The target was a cellulose-binding domain-containing protein from *Micromonospora*, possibly a single domain of it; domains of this type typically hold enzymes onto cellulose. The binder was a nanobody of 115 residues. No laboratory measurements were used: every structure and every binding outcome here is a computational prediction.

Target sequence: MNVLAPGGHRGLGVLGPPRRSPSPPASTCALRFSKDTDWGNGYVATVEIVNTGASALDGWTLTWTWPTGWQQVSSGWSANWSQVGTEVRVTSTPDNRRLAAGGGSTSAGFVGTYSGPNVLPGAFRLNGTVCTTR
Starting nanobody: QVQLVESGGGLVQAGGSLRLSCAASGFTGPIYLMAWYRQAPGKEREWVAAIIIPADIIKYADSVKGRFTISRDNAKNTVYLQMNSLKPEDTAVYYCYVKSSRAYWGQGTQVTVSA

The predicted pose of the binder on its target:
């Protein structure tokens, strides 16, 4: 097993200066999470996924972590939906896998259930990259 | 162009029945949710009943369970609300609500239940 001690063993800053300023914003996606009808222990919601990056996507995976252990995706549509523990995974279908650069978008929906406070996720990731929320 | 056409409202005595209809047309994508909301004078709009189409689930507000039945006709994109055992507190403007890529509201139909 290789044990690396980065950052401390070579001359700091000699050949690797600090990141150049300015850095462009890292956001290449936006996500809208919209709750709709709620009947007391469940609800309908939609997610709108927007590719705000410069490159088109062909295949996407949206993920988030529920803040609580009682929040569940009960069923979903317009994507492949799964949940393990608090981790939700939403993957593209052949019909919606292509998202054009600069604003290409798609939507998917689900029925959620809960037995305690129904708290919004703190972050959404598209292909591993944190999205802005809107 | 999307259109929601509501009908079936009116005046009825307590204990009576009414059937509301909402014909939805002009949608180019799938419809996910068909629902009824109502708004009584001086109150906020409240949800009454819904069909969640992809999940094949029907839900009702507690205040109407056992008295109201929501249904739909897939061939006509029409949603219905059968309202039985009506009470004066059911008096409101009833709104059709359809969710596809966006939410759409009907103009409302008045239901008045006299004592």

Residues are numbered sequentially along each chain, not by an antibody scheme. The starting design sat across a patch of strands with two exposed tryptophans, Trp39 and Trp77. On the binder, Tyr32 in CDR1 and Pro54 in CDR2 packed against target Trp77, while Lys59 covered Trp39. Ile52 reached both tryptophans and Val44. Framework Trp47 lay on Thr37 and Trp39, and framework Tyr37 hydrogen-bonded to Thr37. In CDR3, Tyr97 packed on and hydrogen-bonded to target Asp36, with which Lys99 formed a salt bridge.

## Mutant 1: Y32Q

This change replaced CDR1 Tyr32, which packed on target Trp77. The Y32Q mutant is predicted to bind the target far less avidly than the template, which stayed as it was. Gln32 was modelled with a hydrogen bond to Trp77 in place of the packing. The likely reason is that a polar amide covers an indole less well than an aromatic ring does.

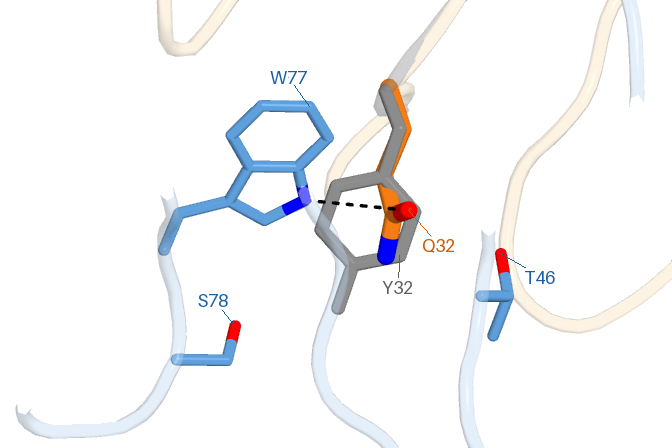
Close-up of Y32Q beside target Thr46, Trp77 and Ser78, with the old side chain gray, the new one orange and the target blue. In every panel, a dashed line is a polar contact in that particular model; some don't hold up in repeat predictions, and the text doesn't count them.

## Mutant 2: P54V

Pro54, in CDR2, also packed on Trp77. With P54V made, the binder is expected to bind the target worse, so the template was kept. Val54 still packed on Trp77, and Leu33 gained contact with Val44, but the salt bridge between binder Lys99 and target Asp36 was gone. Losing that charge pairing may account for the drop.

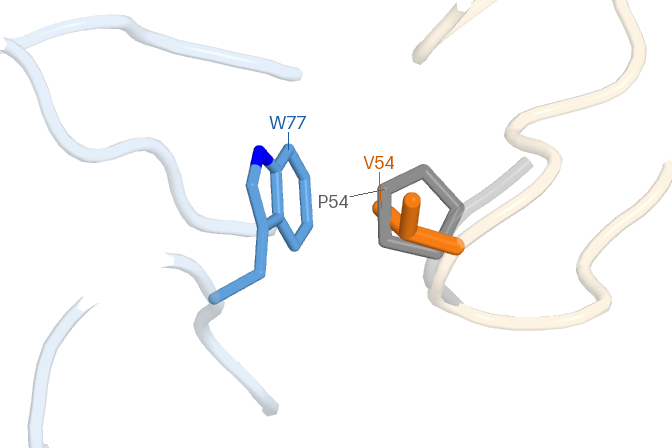
Close-up of P54V beside target Trp77.

## Mutant 3: K59R

Lys59, at the end of CDR2, lay against target Trp39. Predicted affinity for the target after K59R: reduced, and the change was not carried forward. Arg59 kept both the positive charge and the packing on Trp39. The contacts therefore do not explain the loss.

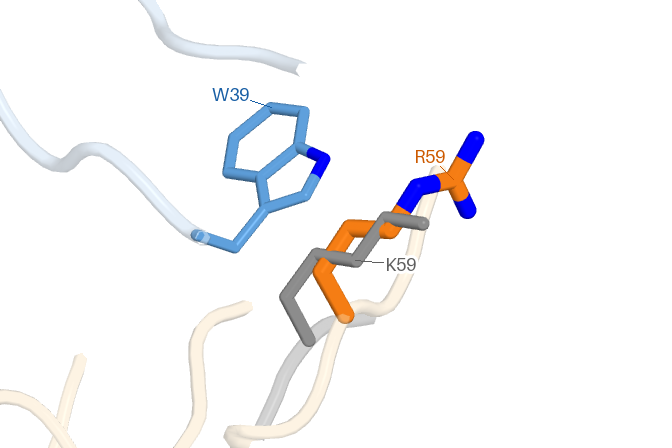
Close-up of K59R beside target Trp39.

## Mutant 4: Y32H

Tyr32 came up again, still packed on Trp77 in the same template. By prediction, Y32H seems to diminish affinity by a large margin, and the template stood. The model did not place His32 reliably, so its contacts cannot be described. Histidine is smaller and more polar than tyrosine, which probably makes it a poorer cover for the tryptophan.

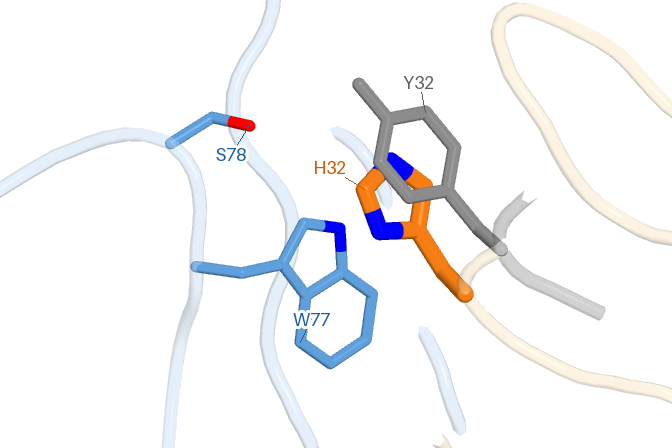
Close-up of Y32H beside target Trp77 and Ser78.

## Mutant 5: G29S + K99R + S101G

Three changes were made together. Gly29 in CDR1 and Ser101 in CDR3 had no steady contact with the target, while Lys99 held its salt bridge with Asp36. The interface after G29S + K99R + S101G is predicted to be more stable, and this mutant became the new template. Arg99 kept the salt bridge, Gly101 came just within reach of Thr46 and Ser107, and Ala50 now packed on Thr37. Ser29 still touched nothing steadily. Keeping a positive charge opposite Asp36 fits the result, but the gain cannot be assigned to any one of the three.

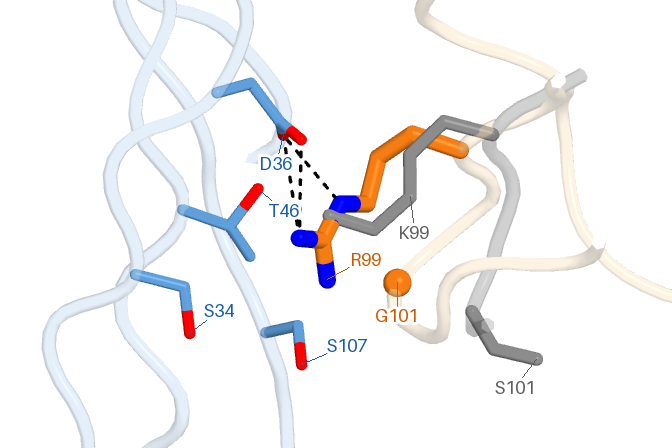
Close-up of K99R and S101G beside target Ser34, Asp36, Thr46 and Ser107.

## Mutant 6: A55V

Ala55, in CDR2, only grazed target Ser75 and Val111. In the modelled complex, A55V is an affinity-neutral change, and the template was retained. Val55 packed on Trp77. That tryptophan was already covered by other nonpolar side chains, so a little more nonpolar surface there may have had little to add.

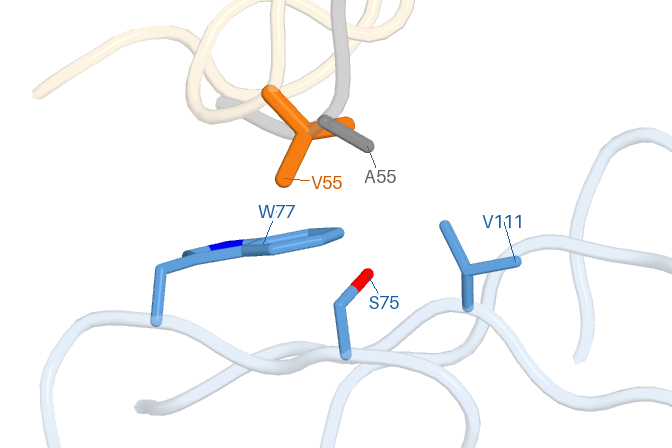
Close-up of A55V beside target Ser75, Trp77 and Val111.

## Mutant 7: Y32Q again

The first change was repeated in the newer template, where Tyr32 packed on Trp77 and also hydrogen-bonded to Ser78. The Y32Q mutant is again likely to bind the target less avidly than the template, which did not change. Gln32 made only slight contact with Trp77, and the bond to Ser78 was lost. As before, the inference is that glutamine offers the tryptophan too little nonpolar surface.

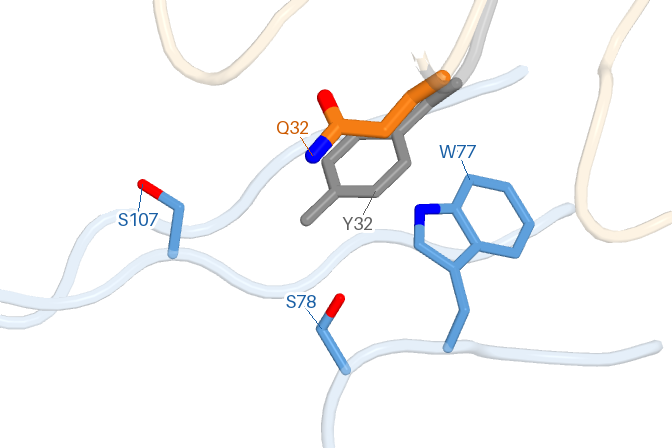
Close-up of Y32Q in the newer template, beside target Trp77, Ser78 and Ser107.

## Mutant 8: I57M

Ile57, in CDR2, brushed against target Val111 and little else. If I57M is made, the binder is predicted to bind the target better; the change was carried forward. Met57 packed on both Trp39 and Val111. Tyr37 switched its hydrogen bond from Thr37 to the backbone of Asp36, and Ala50 lost its packing on Thr37. Methionine's longer, flexible nonpolar chain probably suits the tryptophan surface.

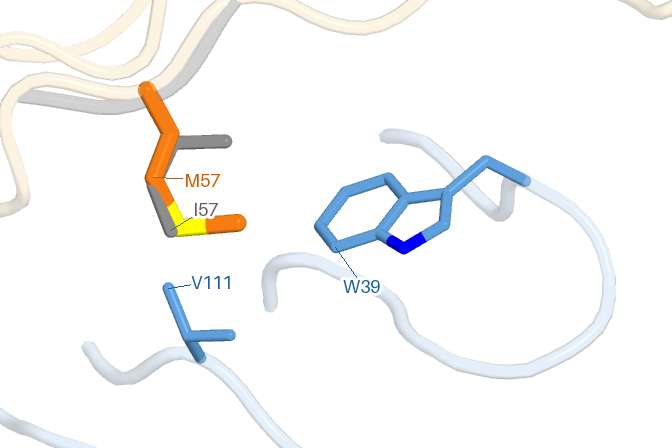
Close-up of I57M beside target Trp39 and Val111.

## Mutant 9: P54A

Pro54 still packed on Trp77 in this template. Predicted affinity for the target after P54A: improved, and the mutant became the template. Ala54 also packed on Trp77. Leu33 gained Val44, while Ile52 let go of Trp77. Alanine may fit because it is compact, without proline's rigid ring or valine's branched bulk.

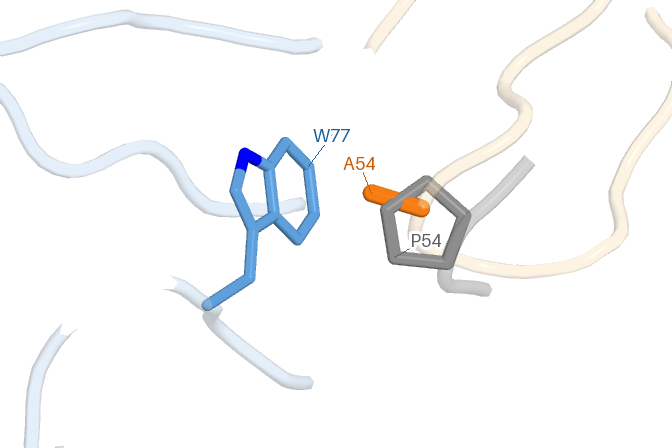
Close-up of P54A beside target Trp77.

## Mutant 10: L33G + A54D + M57E

Leu33 packed on Thr37 and Val44, Ala54 on Trp77 and Met57 on Trp39. Together, L33G + A54D + M57E seem, by prediction, to diminish affinity severely, so the template was kept. None of the three new residues was placed with confidence. The set removed one nonpolar side chain and put acids in place of two others that faced tryptophans, a plausible cause, though the shares cannot be separated.

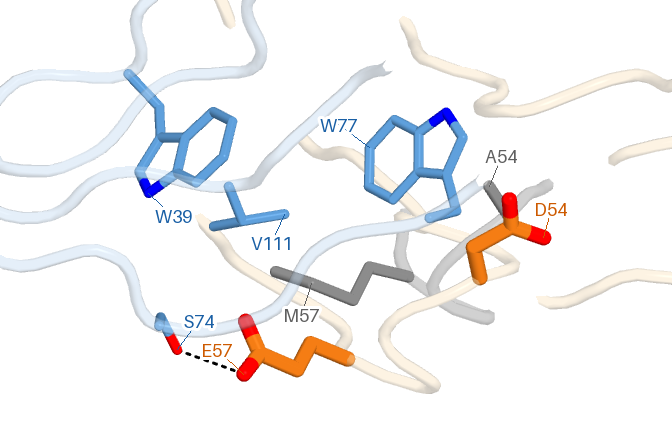
Close-up of M57E and A54D beside target Trp39, Ser74, Trp77 and Val111.

## Mutant 11: L33A + A54P + R99Q

Leu33 and Ala54 had the contacts just described. Arg99 packed on Asp36 and Thr46, formed a salt bridge with Asp36 and hydrogen-bonded to Thr46. The interface after L33A + A54P + R99Q is predicted to be far less stable, and the template remained. The new side chains had no reliable placement. Glutamine carries no charge to pair with Asp36, which may have contributed, but the changes were not tested apart here.

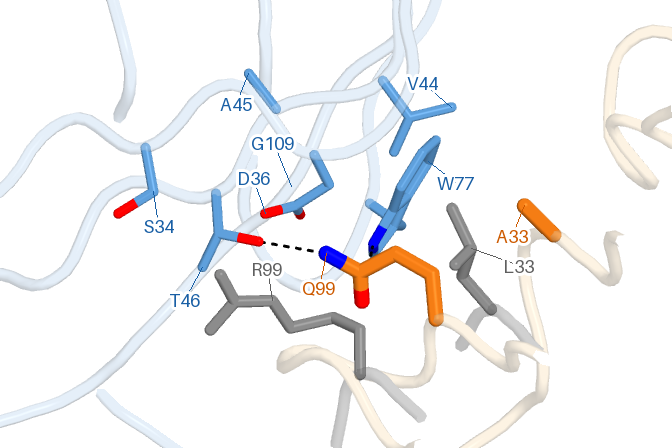
Close-up of R99Q and L33A beside target Ser34, Asp36, Val44, Ala45, Thr46, Trp77 and Gly109.

## Mutant 12: R99Y

Here Arg99, with its salt bridge to Asp36 and its contacts with Thr46, was changed alone. In the modelled complex, R99Y is a strongly affinity-reducing change, and it was not kept. Tyr99 could not be positioned with confidence. Since nothing else was altered, the loss belongs to this position, probably because tyrosine cannot supply the positive charge that faced Asp36.

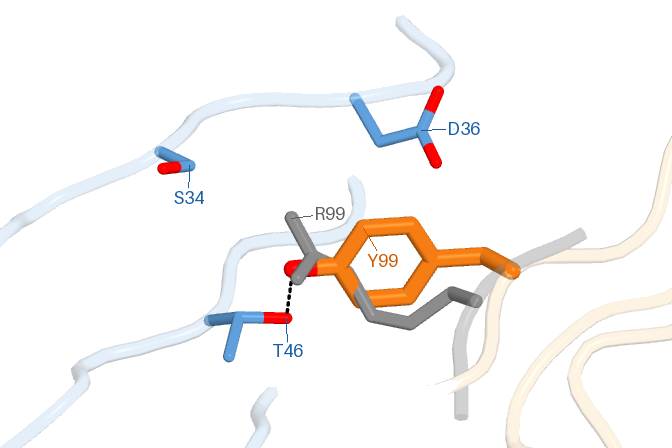
Close-up of R99Y beside target Ser34, Asp36 and Thr46.

## Mutant 13: I52S + R99H + R102H

Ile52 packed on Trp39 and Val44, Arg99 held Asp36 and Thr46, and Arg102 had no steady target contact. The I52S + R99H + R102H mutant is likely to bind the target far less avidly than the template, which stayed in place. Again the new residues lacked a dependable pose. Swapping a nonpolar side chain for small, polar serine and weakening the charge at 99 could both have hurt; their effects cannot be told apart.

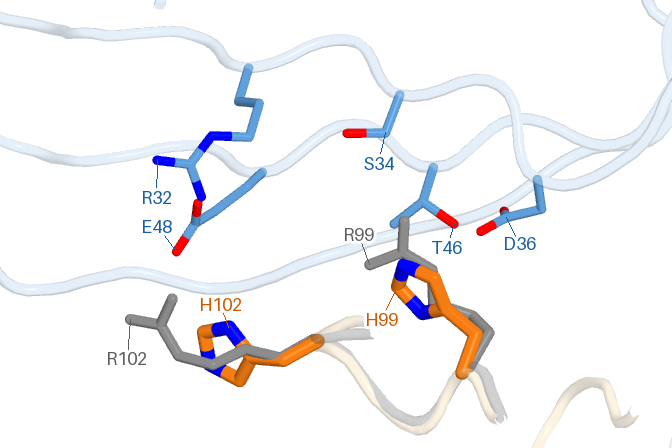
Close-up of R99H and R102H, laid onto the earlier design's pose, beside target Arg32, Ser34, Asp36, Thr46 and Glu48.

## Mutant 14: Y32F

Tyr32 packed on Trp77 and hydrogen-bonded to Ser78. If Y32F is made, the binder is expected to bind the target equally well; the template was left unchanged. Phe32 kept the packing on Trp77 but lost the bond to Ser78. The hydroxyl therefore appears dispensable, with the nonpolar contact mattering more.

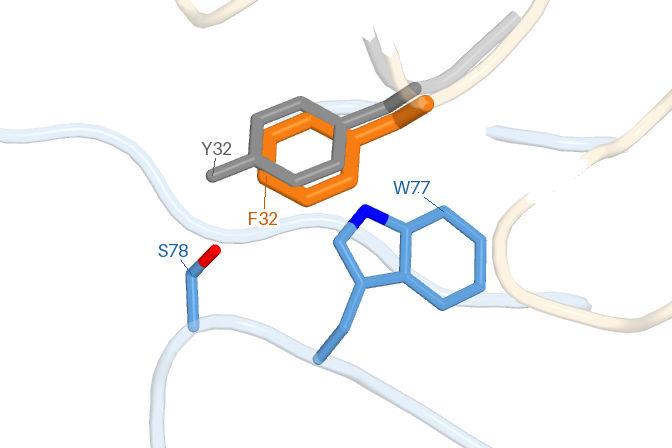
Close-up of Y32F beside target Trp77 and Ser78.

## Mutant 15: M57L

Met57 packed on Trp39. Predicted affinity for the target after M57L: essentially unchanged, and the template was retained. Leu57 moved off Trp39 and only skimmed Val111, while Ile52 exchanged Trp39 for Trp77. One nonpolar contact may have made up for another.

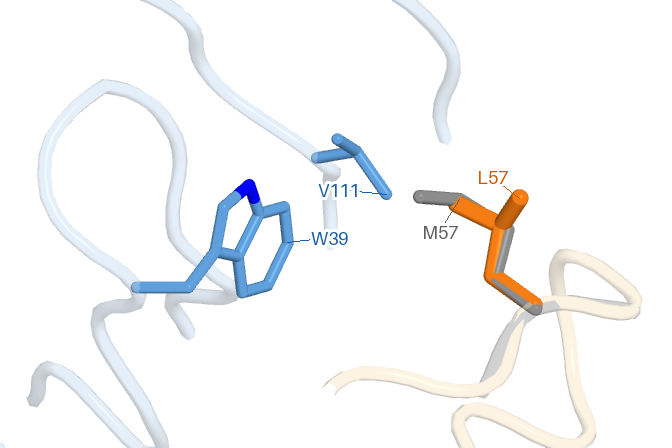
Close-up of M57L beside target Trp39 and Val111.

## Mutant 16: Y32M

Tyr32 was changed once more, from the same contacts with Trp77 and Ser78. By prediction, Y32M seems to leave affinity intact, and the template stood. Met32 packed on Trp77 without the bond to Ser78. A sizeable nonpolar side chain seems sufficient here, even without an aromatic ring.

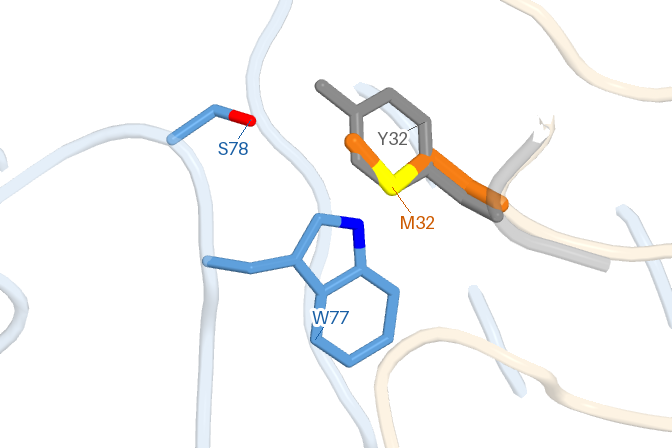
Close-up of Y32M beside target Trp77 and Ser78.

## The best design and what this target wants

The best design overall was the P54A mutant, which carried G29S, K99R, S101G, I57M and P54A. It is predicted to bind far better than the starting design, through a confidently modelled interface.

Final nanobody: QVQLVESGGGLVQAGGSLRLSCAASGFTSPIYLMAWYRQAPGKEREWVAAIIIAADMIKYADSVKGRFTISRDNAKNTVYLQMNSLKPEDTAVYYCYVRSGRAYWGQGTQVTVSA

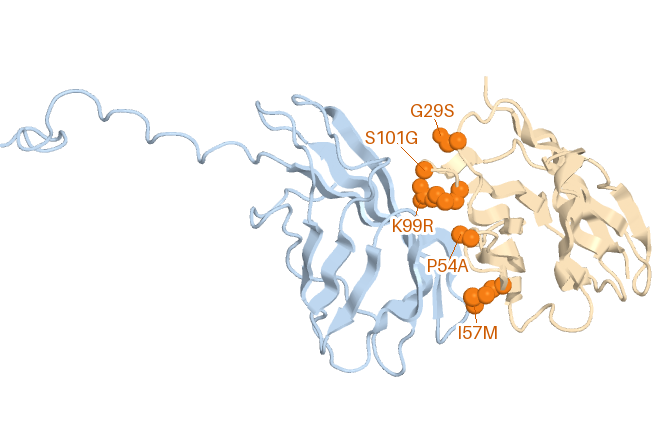
The whole final complex, with the target pale blue, the binder pale orange and the side chains that differ from the start shown as orange spheres.

The predictions favor a binder that covers the two target tryptophans with nonpolar side chains and sets a positive charge against Asp36.

Position 32 faces Trp77 and wants a sizeable, largely nonpolar side chain: tyrosine, phenylalanine and methionine came out about equal, whereas glutamine and histidine are best avoided. Position 54 faces the same tryptophan and favors compact alanine over proline, with valine worse than proline. Position 57 does well with methionine or leucine near Trp39 and Val111. Acids at 54 and 57 look unwise, though they were tried only together and alongside L33G.

Position 99 calls for a positive charge. Lysine served in the start and arginine in the best design, while tyrosine alone cost a great deal. Glutamine and histidine also appeared in much weaker mutants, but only in combination with other changes. At position 59, lysine is favored over arginine for reasons the contacts do not show.

Leu33 and Ile52 are sensibly kept nonpolar, though their replacements were never tested alone. Tyr37, Trp47 and Tyr97 also carry contacts in the best design; they were never varied, so keeping them is the cautious choice rather than a tested lesson.